Mutations in a minibinder against the ATP synthase epsilon chain

The binder covers a largely nonpolar patch on the β-strands of the ATP synthase epsilon chain from Bacillota, bordered by loops that carry acidic side chains. All structures here are models, and every statement about binding comes from computation rather than experiment.

Target sequence: METFYLNVTEMDRIFFQGRCRQIQFTASDGMYGVMPHHENMVIAVYAGTLRIQKEDGQWLEGVTGAGFLQIIHNRALMIVDTVERPEDIDRQRAQEAYERAREQLRQKNSMIEYELNKANLARAMARLKMTSRYGERK

Starting binder, 63 residues: SDDDRDRRDRRAVRRLAAAVRREKDTNPRALLRRIFDLAKRVLSRGNVRLIRELIALFQYVMQ

The predicted pose of the binder on its target:
């Protein structure tokens, strides 16, 4: 099975580092997939779900904030504001973040504030969706 | 204009590269935040070459 090397980094913390079969992440127009031997590119990553199919075929999922992905010579580097594993997401805090982002978007926003609040909302929604799929903390 | 915006971005990258050379050993986390924030802005404007430079700076600080 063909693979490529992937590094997913949250600022100065490594989330994943190793070979993988594919990745799926949130781009401007929806979910975007990368397979081995993808052409060189740099693309924006939007707040949302990240899925990594590891070399052994098992999936690793996470929720990212905004960032970017660089592919050069069959090696990929993703750098994002934040990235969380499903089991690490606090559903109550995600709900509070969702409500805050909704409230902020109801208020007067500058262009920059609007984009930030939209990104915060998108991340909160992805966090809530992820906790619903993986069960709930007790 | 687009030309003015590109020149400002190039100057910002040069200033940040100089700061990295001076401060990498004393304040790497703040540099990473600055590099990341500039990279996001530059990417939204489509300058792939500048993004690659910023990513290289990011990786250098991460060493």
């Amino acid at each position: 099975m063909e693979t490529f090397y992937l590094n997913v980094t949250e600022m100065d913390r490594i989330f994943f580092q190793g070979r993988c079969r594919q990745i799926q992440f949130t781009a401007s127009d929806g979910m975007y997939g990368v397979m081995p031997h993808h052409e060189n590119m740099v693309i924006a990553v939007y707040a949302g779900t990240l899925r990594i199919q590891k070399e052994d075929g098992q999936w690793l999922e996470g929720v990212t904030g905004a960032g970017f992905l660089q592919i050069i010579h069959n090696r990929a580097l993703m750098i994002v504001d934040t990235v969380e594993r499903p089991e690490d997401i606090d559903r109550q805090r995600a709900q509070e973040a969702y409500e805050r982002a909704r409230e902020q978007l109801r208020q007067k926003n500058s262009m920059i504030e609007y984009e930030l609040n939209k990104a915060n909302l998108a991340r909160a929604m992805a966090r809530l969706k992820m906790t619903s799929r993986y069960g709930e903390r007790k | 204009s687009d030309d003015d915006r590109d020149r400002r971005d190039r100057r910002a990258v040069r200033r940040l590269a100089a700061a990295v050379r001076r401060e990498k050993d004393t304040n790497p986390r703040a540099l990473l935040r600055r590099i990341f924030d500039l990279a996001k802005r530059v990417l939204s404007r489509g300058n792939v070459r500048l993004i690659r430079e910023l990513i290289a700076l990011f990786q250098y600080v991460m060493q």

The binder meets this surface with its second and third helices. The target's strands present Val42, Ala44, Gly67, Phe68, Gln70, Leu77, Ile79 and Val80, and its loops add Met11, Asp12 and Asp81. Each design mutates the template, meaning the best binder so far, and is compared with it.

Design 1. F58W leaves predicted affinity about the same. The binder's Phe58, on helix 3, packs against target Met11 and Ile79, and tryptophan keeps both contacts while reaching Thr9 and Leu77. There appears to be room for a larger aromatic ring, but the extra contact brings no clear benefit, and Phe58 stays.

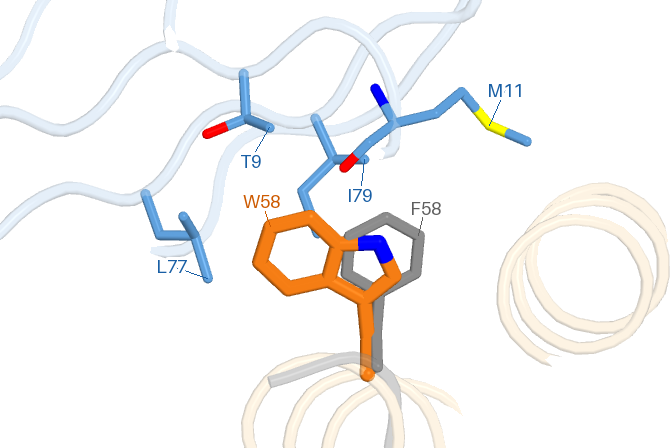
F58W beside target Thr9, Met11, Leu77 and Ile79, with the old side chain in gray, the new one in orange and target residues in blue. In every panel, a dashed line is a polar contact in that particular model; the discussion ignores those that don't recur across predictions.

Design 2. With A39G, the binder is predicted to bind more weakly. The methyl group of Ala39, on helix 2, rests on target Phe68, which glycine scarcely reaches. The loss of this small nonpolar contact may explain the result, along with glycine's tendency to loosen a helix. Ala39 is retained.

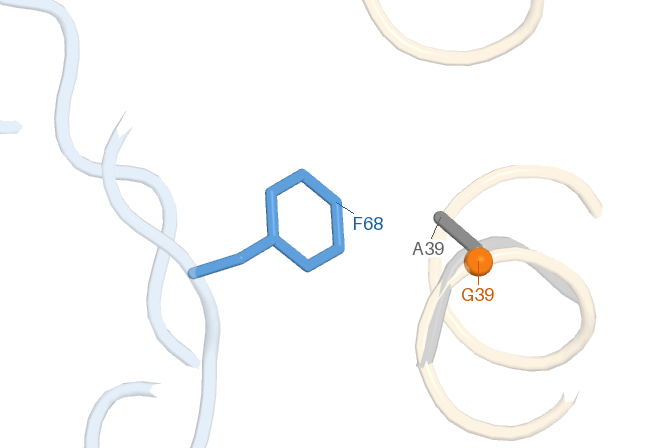
A39G and target Phe68.

Design 3. L32K raises predicted affinity. On helix 2, Leu32 lies against target Asp12, whereas lysine donates a hydrogen bond to the backbone of target Met11. A polar tip plausibly suits this loop, and the gain comes even though the binder's Met62 loses contact with Asp12. This design becomes the template.

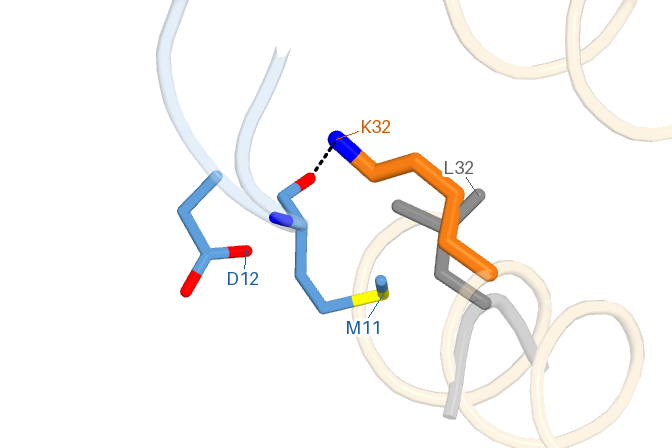
L32K with target Met11 and Asp12.

Design 4. Predicted affinity falls sharply with F36Y. Phe36 sits on helix 2 at the center of the interface, among target Met11, Gly67, Phe68, Ile79, Val80 and Asp81. The mutant cannot be placed reliably on the target, so its contacts are unknown. A hydroxyl may be hard to accommodate in these close surroundings, and the template is unchanged.

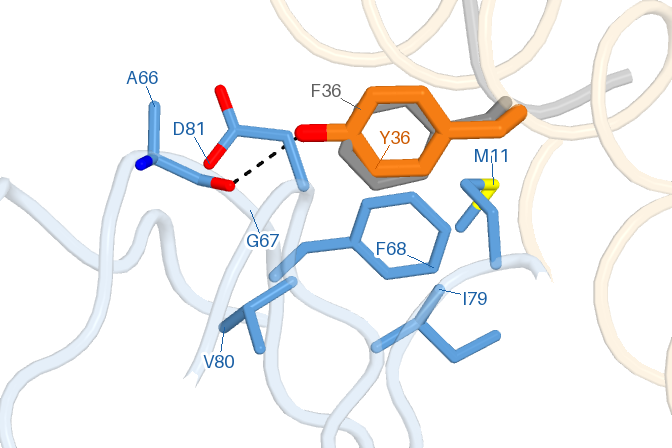
F36Y among target Met11, Ala66, Gly67, Phe68, Ile79, Val80 and Asp81.

Design 5. L43T/F58Y is predicted to bind much more weakly. In the template, Leu43 on helix 2 covers target Ala44, and Phe58 touches Met11 and Ile79. Both mutations bring a hydroxyl to a nonpolar contact, and threonine also shortens the side chain. No dependable complex emerges and the two effects cannot be separated, so neither mutation is kept.

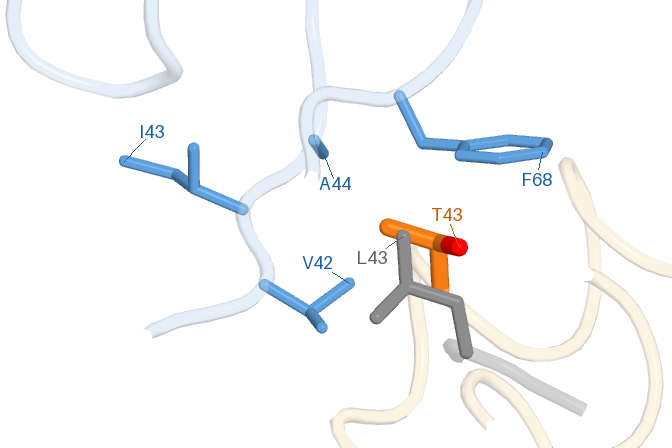
L43T near target Val42, Ile43, Ala44 and Phe68.

Design 6. R33I/F36H/F58L brings a large fall in predicted affinity. Arg33, on helix 2, only grazes target Met11 and Asp81, but the other mutations replace both phenylalanines that flank target Ile79. Histidine is more polar and leucine lacks the flat ring, so poorer packing is a reasonable guess. The binding mode is uncertain, no single mutation can be blamed, and the template stands.

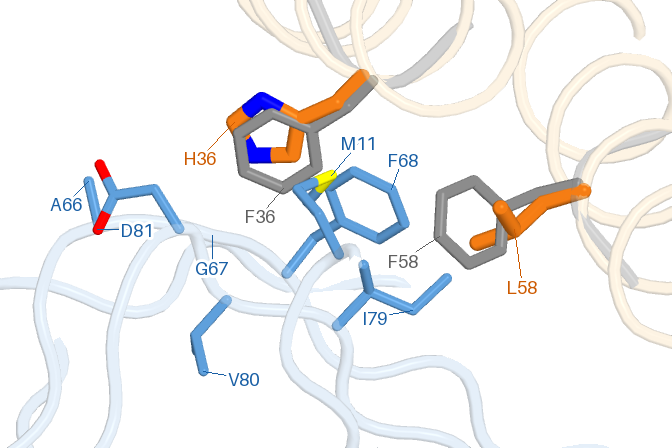
F36H and F58L, laid onto the earlier design's pose, with target Met11, Ala66, Gly67, Phe68, Ile79, Val80 and Asp81.

Design 7. A39H is predicted to bind far more weakly, and the model finds no convincing placement for it. Ala39 already touches target Phe68, so an imidazole ring probably has no room. Together with the glycine result, this suggests a gap about the size of a methyl group, and alanine stays.

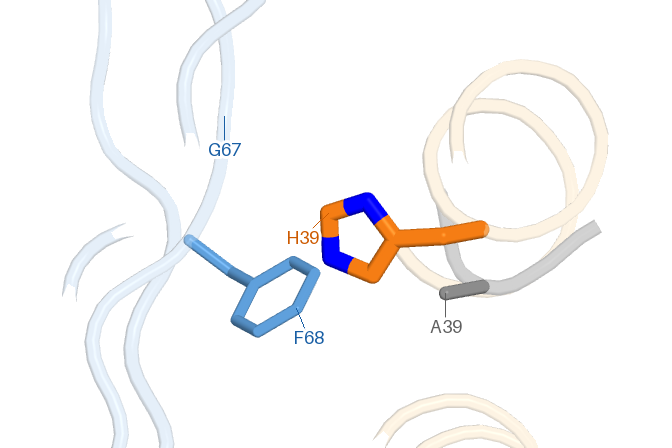
A39H next to target Gly67 and Phe68.

Design 8. With F58M, predicted affinity drops steeply, and no reliable complex is obtained. Methionine is nonpolar but flexible, and it may not reproduce the broad, rigid face that Phe58 offers to target Met11 and Ile79. The tolerance of tryptophan fits this reading. The mutation is discarded.

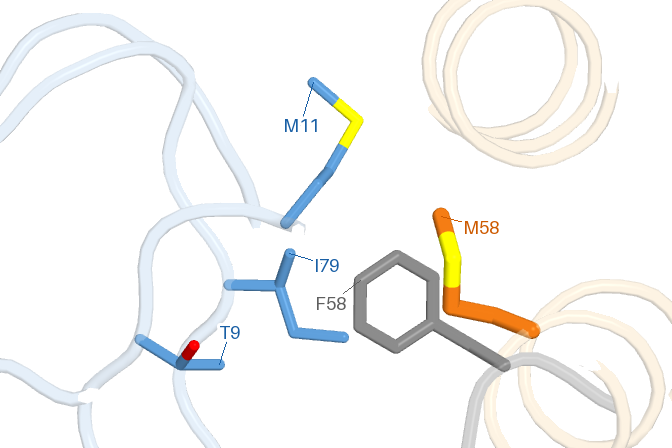
F58M with target Thr9, Met11 and Ile79.

Design 9. R29H makes little difference to predicted affinity. Arg29, on helix 2, packs against target Asp12 and forms a salt bridge with it. Histidine keeps the packing and substitutes a hydrogen bond, which suggests that a polar partner can serve here without a full positive charge. The template keeps arginine.

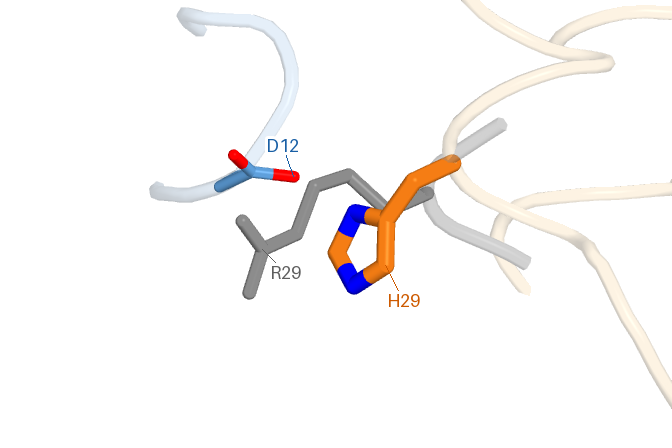
R29H and target Asp12.

Design 10. F36I is predicted to bind much more weakly and has no trustworthy pose. Isoleucine is shorter than phenylalanine and branches close to the backbone, so it probably cannot span the target surface from Met11 to Phe68 and Val80. Nonpolar character alone seems insufficient, and Phe36 remains.

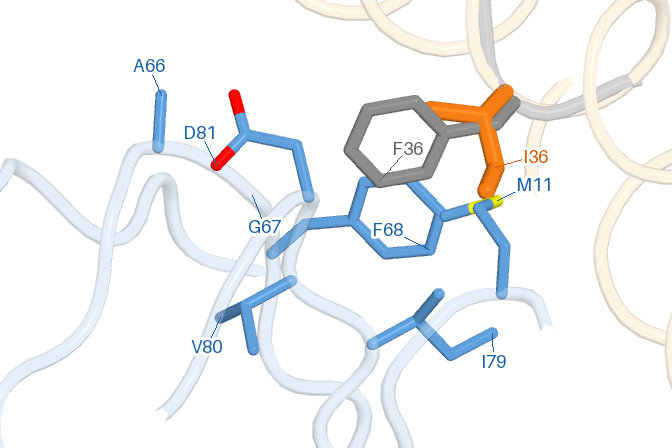
F36I, laid onto the earlier design's pose, among target Met11, Ala66, Gly67, Phe68, Ile79, Val80 and Asp81.

Design 11. Predicted affinity rises with I55T. Ile55, on helix 3, packs against target Phe68 and Gln70. Threonine keeps these contacts, adds Leu77 and hydrogen bonds to Gln70, so its hydroxyl has a partner while its methyl group can still pack. The binder's Leu43 also gains target Val42 and Phe68, and its Ile51 gains Phe68, perhaps because the smaller residue lets the helices settle closer. The mutation enters the template.

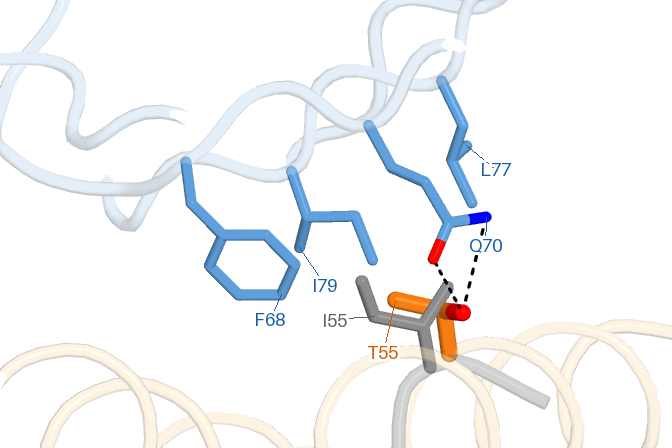
I55T with target Phe68, Gln70, Leu77 and Ile79.

Design 12. For R29K/R52E/F58Y, predicted affinity falls a long way. Lys29 still touches target Asp12 but lacks the salt bridge, while Glu52 on helix 3 packs against target Ile72 as arginine did. Tyr58 retains Met11 and Ile79 and adds a hydrogen bond to the Met11 backbone, and the binder's Ile51 loses target Phe68. The lost salt bridge, the charge reversal or the added hydroxyl could each contribute. None of the mutations is adopted.

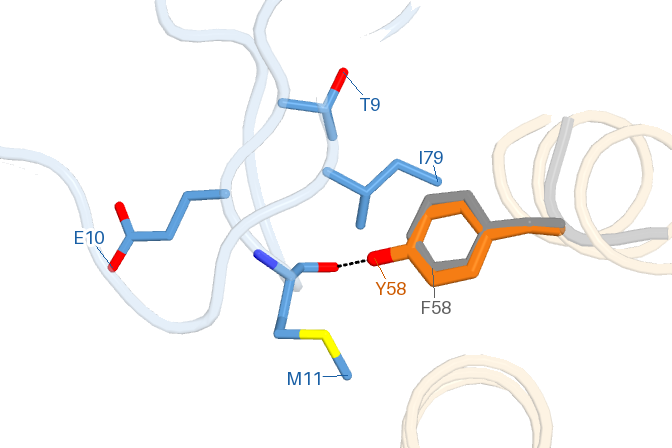
F58Y near target Thr9, Glu10, Met11 and Ile79.

Design 13. F36Y, now on the template carrying Thr55, is again predicted to bind far more weakly. This time a complex is modelled, in which tyrosine keeps the contacts of phenylalanine and hydrogen bonds to the backbone of target Ala66. These contacts do not explain the loss, and the template keeps Phe36.

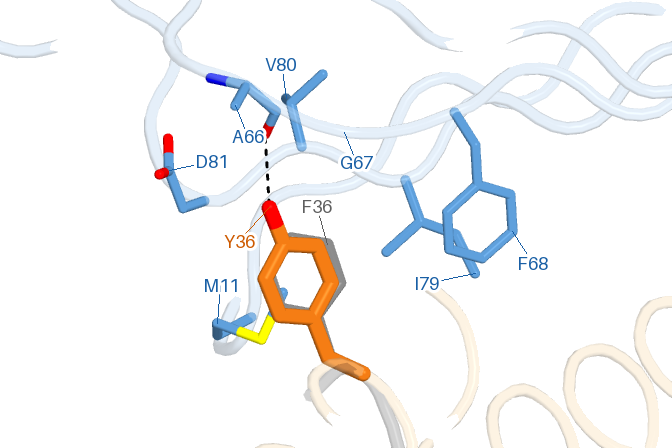
F36Y with target Met11, Ala66, Gly67, Phe68, Ile79, Val80 and Asp81.

Design 14. F36Y/K40L/R52Y is predicted to bind more tightly. Tyr36 again hydrogen bonds to the backbone of target Ala66, but now packs on Met11, Ala66, Val80 and Asp81, giving up Gly67, Phe68 and Ile79. One turn along helix 2, Lys40 formed a salt bridge with target Asp81 in the starting binder but only brushes Ala66 and Asp81 in the template; leucine instead packs on Gly67. Tyr52 extends arginine's contact with target Ile72 to Val42 and Gln70. The binder's Arg29 also gains target Met11, and its Met62 gains Ile14.

Because F36Y alone lowers predicted affinity, the gain evidently depends on one or both of the accompanying mutations. They may cover the nonpolar strands better or let the tyrosine sit differently. All three are carried forward.

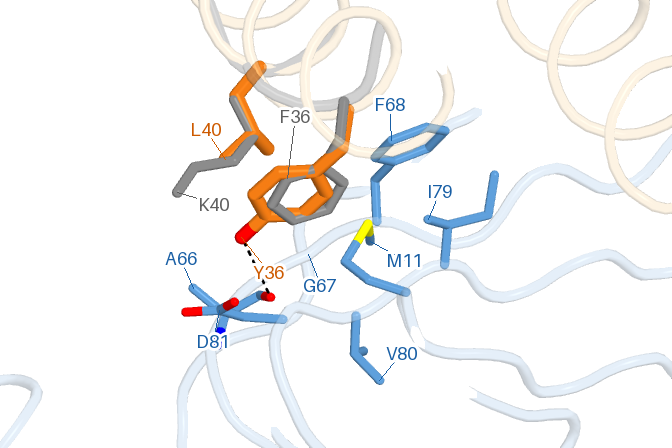
F36Y and K40L with target Met11, Ala66, Gly67, Phe68, Ile79, Val80 and Asp81.

Design 15. R29E/R33Q/V48A lowers predicted affinity greatly, leaving no credible pose. In the template, Arg29 and Arg33 both pack against target Met11 and form salt bridges with Asp12 and Asp81, respectively, while Val48 on helix 3 lies at the fringe of target Val42. Removing both positive charges and placing a carboxylate near Asp12 is a likely cause, although no mutation is isolated. The template is retained.

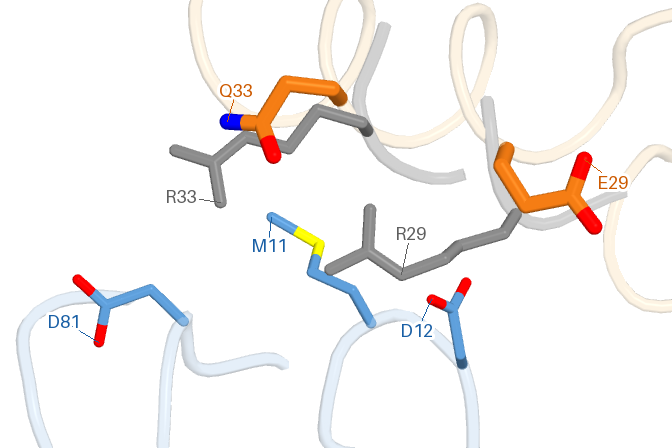
R29E and R33Q beside target Met11, Asp12 and Asp81.

Design 16. I51F is predicted to bind more weakly. Phenylalanine touches the same target residues as Ile51 on helix 3, Val42 and Phe68, but the contacts of helix 2 shift. The binder's Tyr36 trades packing on Ala66 for Phe68 and Ile79, Leu40 loses Gly67, and Leu43 loses Ala44. The bulkier ring may be displacing its neighbors, and it is not kept.

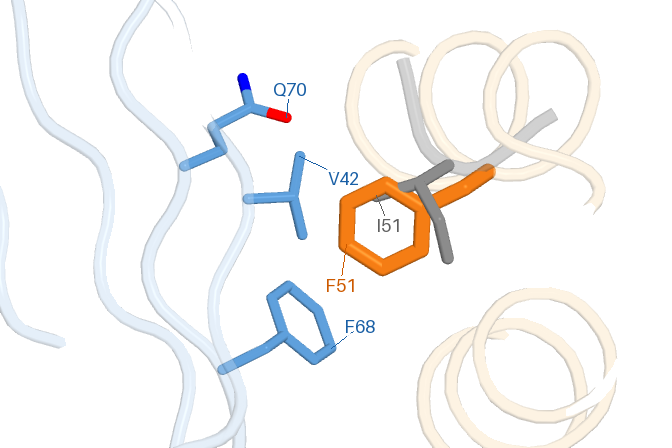
I51F with target Val42, Phe68 and Gln70.

Design 17. With K32V/I51V, predicted affinity rises. Val32 gives up lysine's hydrogen bond to the target Met11 backbone and packs against both Met11 and Asp12, while Val51 keeps Val42 and Phe68 with a smaller side chain. Elsewhere, the binder's Leu40 gains target Phe68, Phe58 gains Leu77 and Met62 regains Asp12, whereas Arg29 and Phe58 lose Met11 and Gln59 loses Leu77. Compact side chains may allow a closer fit, but the credit cannot be divided between them. Both join the template.

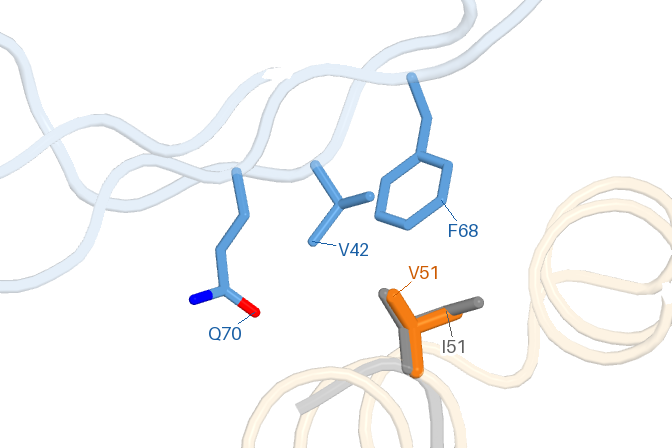
I51V with target Val42, Phe68 and Gln70.

Design 18. F58I is predicted to bind much more weakly. Phe58 now spans target Thr9, Leu77 and Ile79, of which isoleucine reaches only Ile79. The binder's Tyr36 also loses its packing on Ala66. New contacts from Gln59 to target Leu77 and Met62 to Thr9, and a salt bridge from Arg29 to Glu10, do not compensate. As with methionine, the missing aromatic face is the probable cause, and Phe58 is kept.

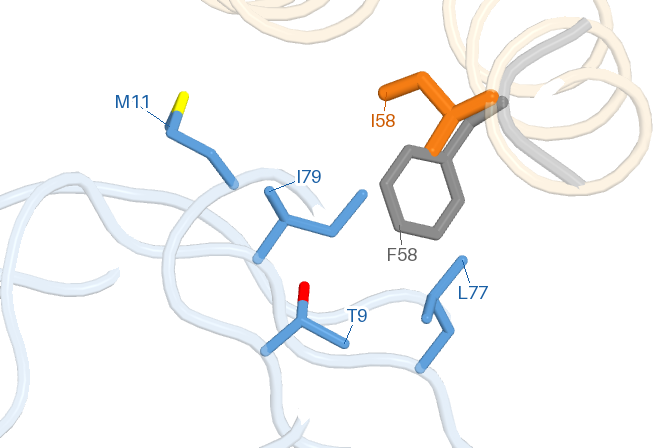
F58I with target Thr9, Met11, Leu77 and Ile79.

The best binder overall is design 17, which differs from the start by L32V/F36Y/K40L/I51V/R52Y/I55T. It is predicted to bind far more tightly than the starting binder, and its interface is modelled with confidence.

Final binder: SDDDRDRRDRRAVRRLAAAVRREKDTNPRALVRRIYDLALRVLSRGNVRLVYELTALFQYVMQ

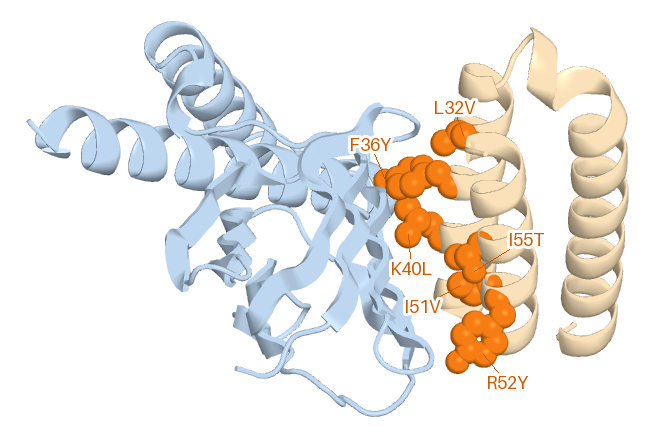
The whole final complex, with the target in pale blue, the binder in pale orange and the side chains that differ from the start as orange spheres.

Against this target, the predictions favor aromatic rings at binder positions 36 and 58. Position 36 lies against target Met11, Gly67, Val80 and Asp81 and takes phenylalanine, or tyrosine when accompanied by Leu40 and Tyr52. Position 58 covers target Thr9, Leu77 and Ile79 and is best left as phenylalanine, with tryptophan tolerated on the starting binder. Around target Val42, Phe68 and Gln70, the favored residues are compact: alanine at 39, valine or isoleucine at 51, and a hydrogen-bonding threonine at 55, with Leu40, Leu43 and Tyr52 packing alongside. By the target's Met11–Asp12 loop, the models favor arginine or histidine at 29, and position 32 does well with lysine or, together with Val51, valine.

The predictions argue against non-aromatic side chains at 36 or 58, glycine or bulk at 39, and a large ring at 51. Tyrosine at 58 and the loss of the arginines facing target Asp12 and Asp81 also appear unfavorable, although both are seen only in combination with other mutations.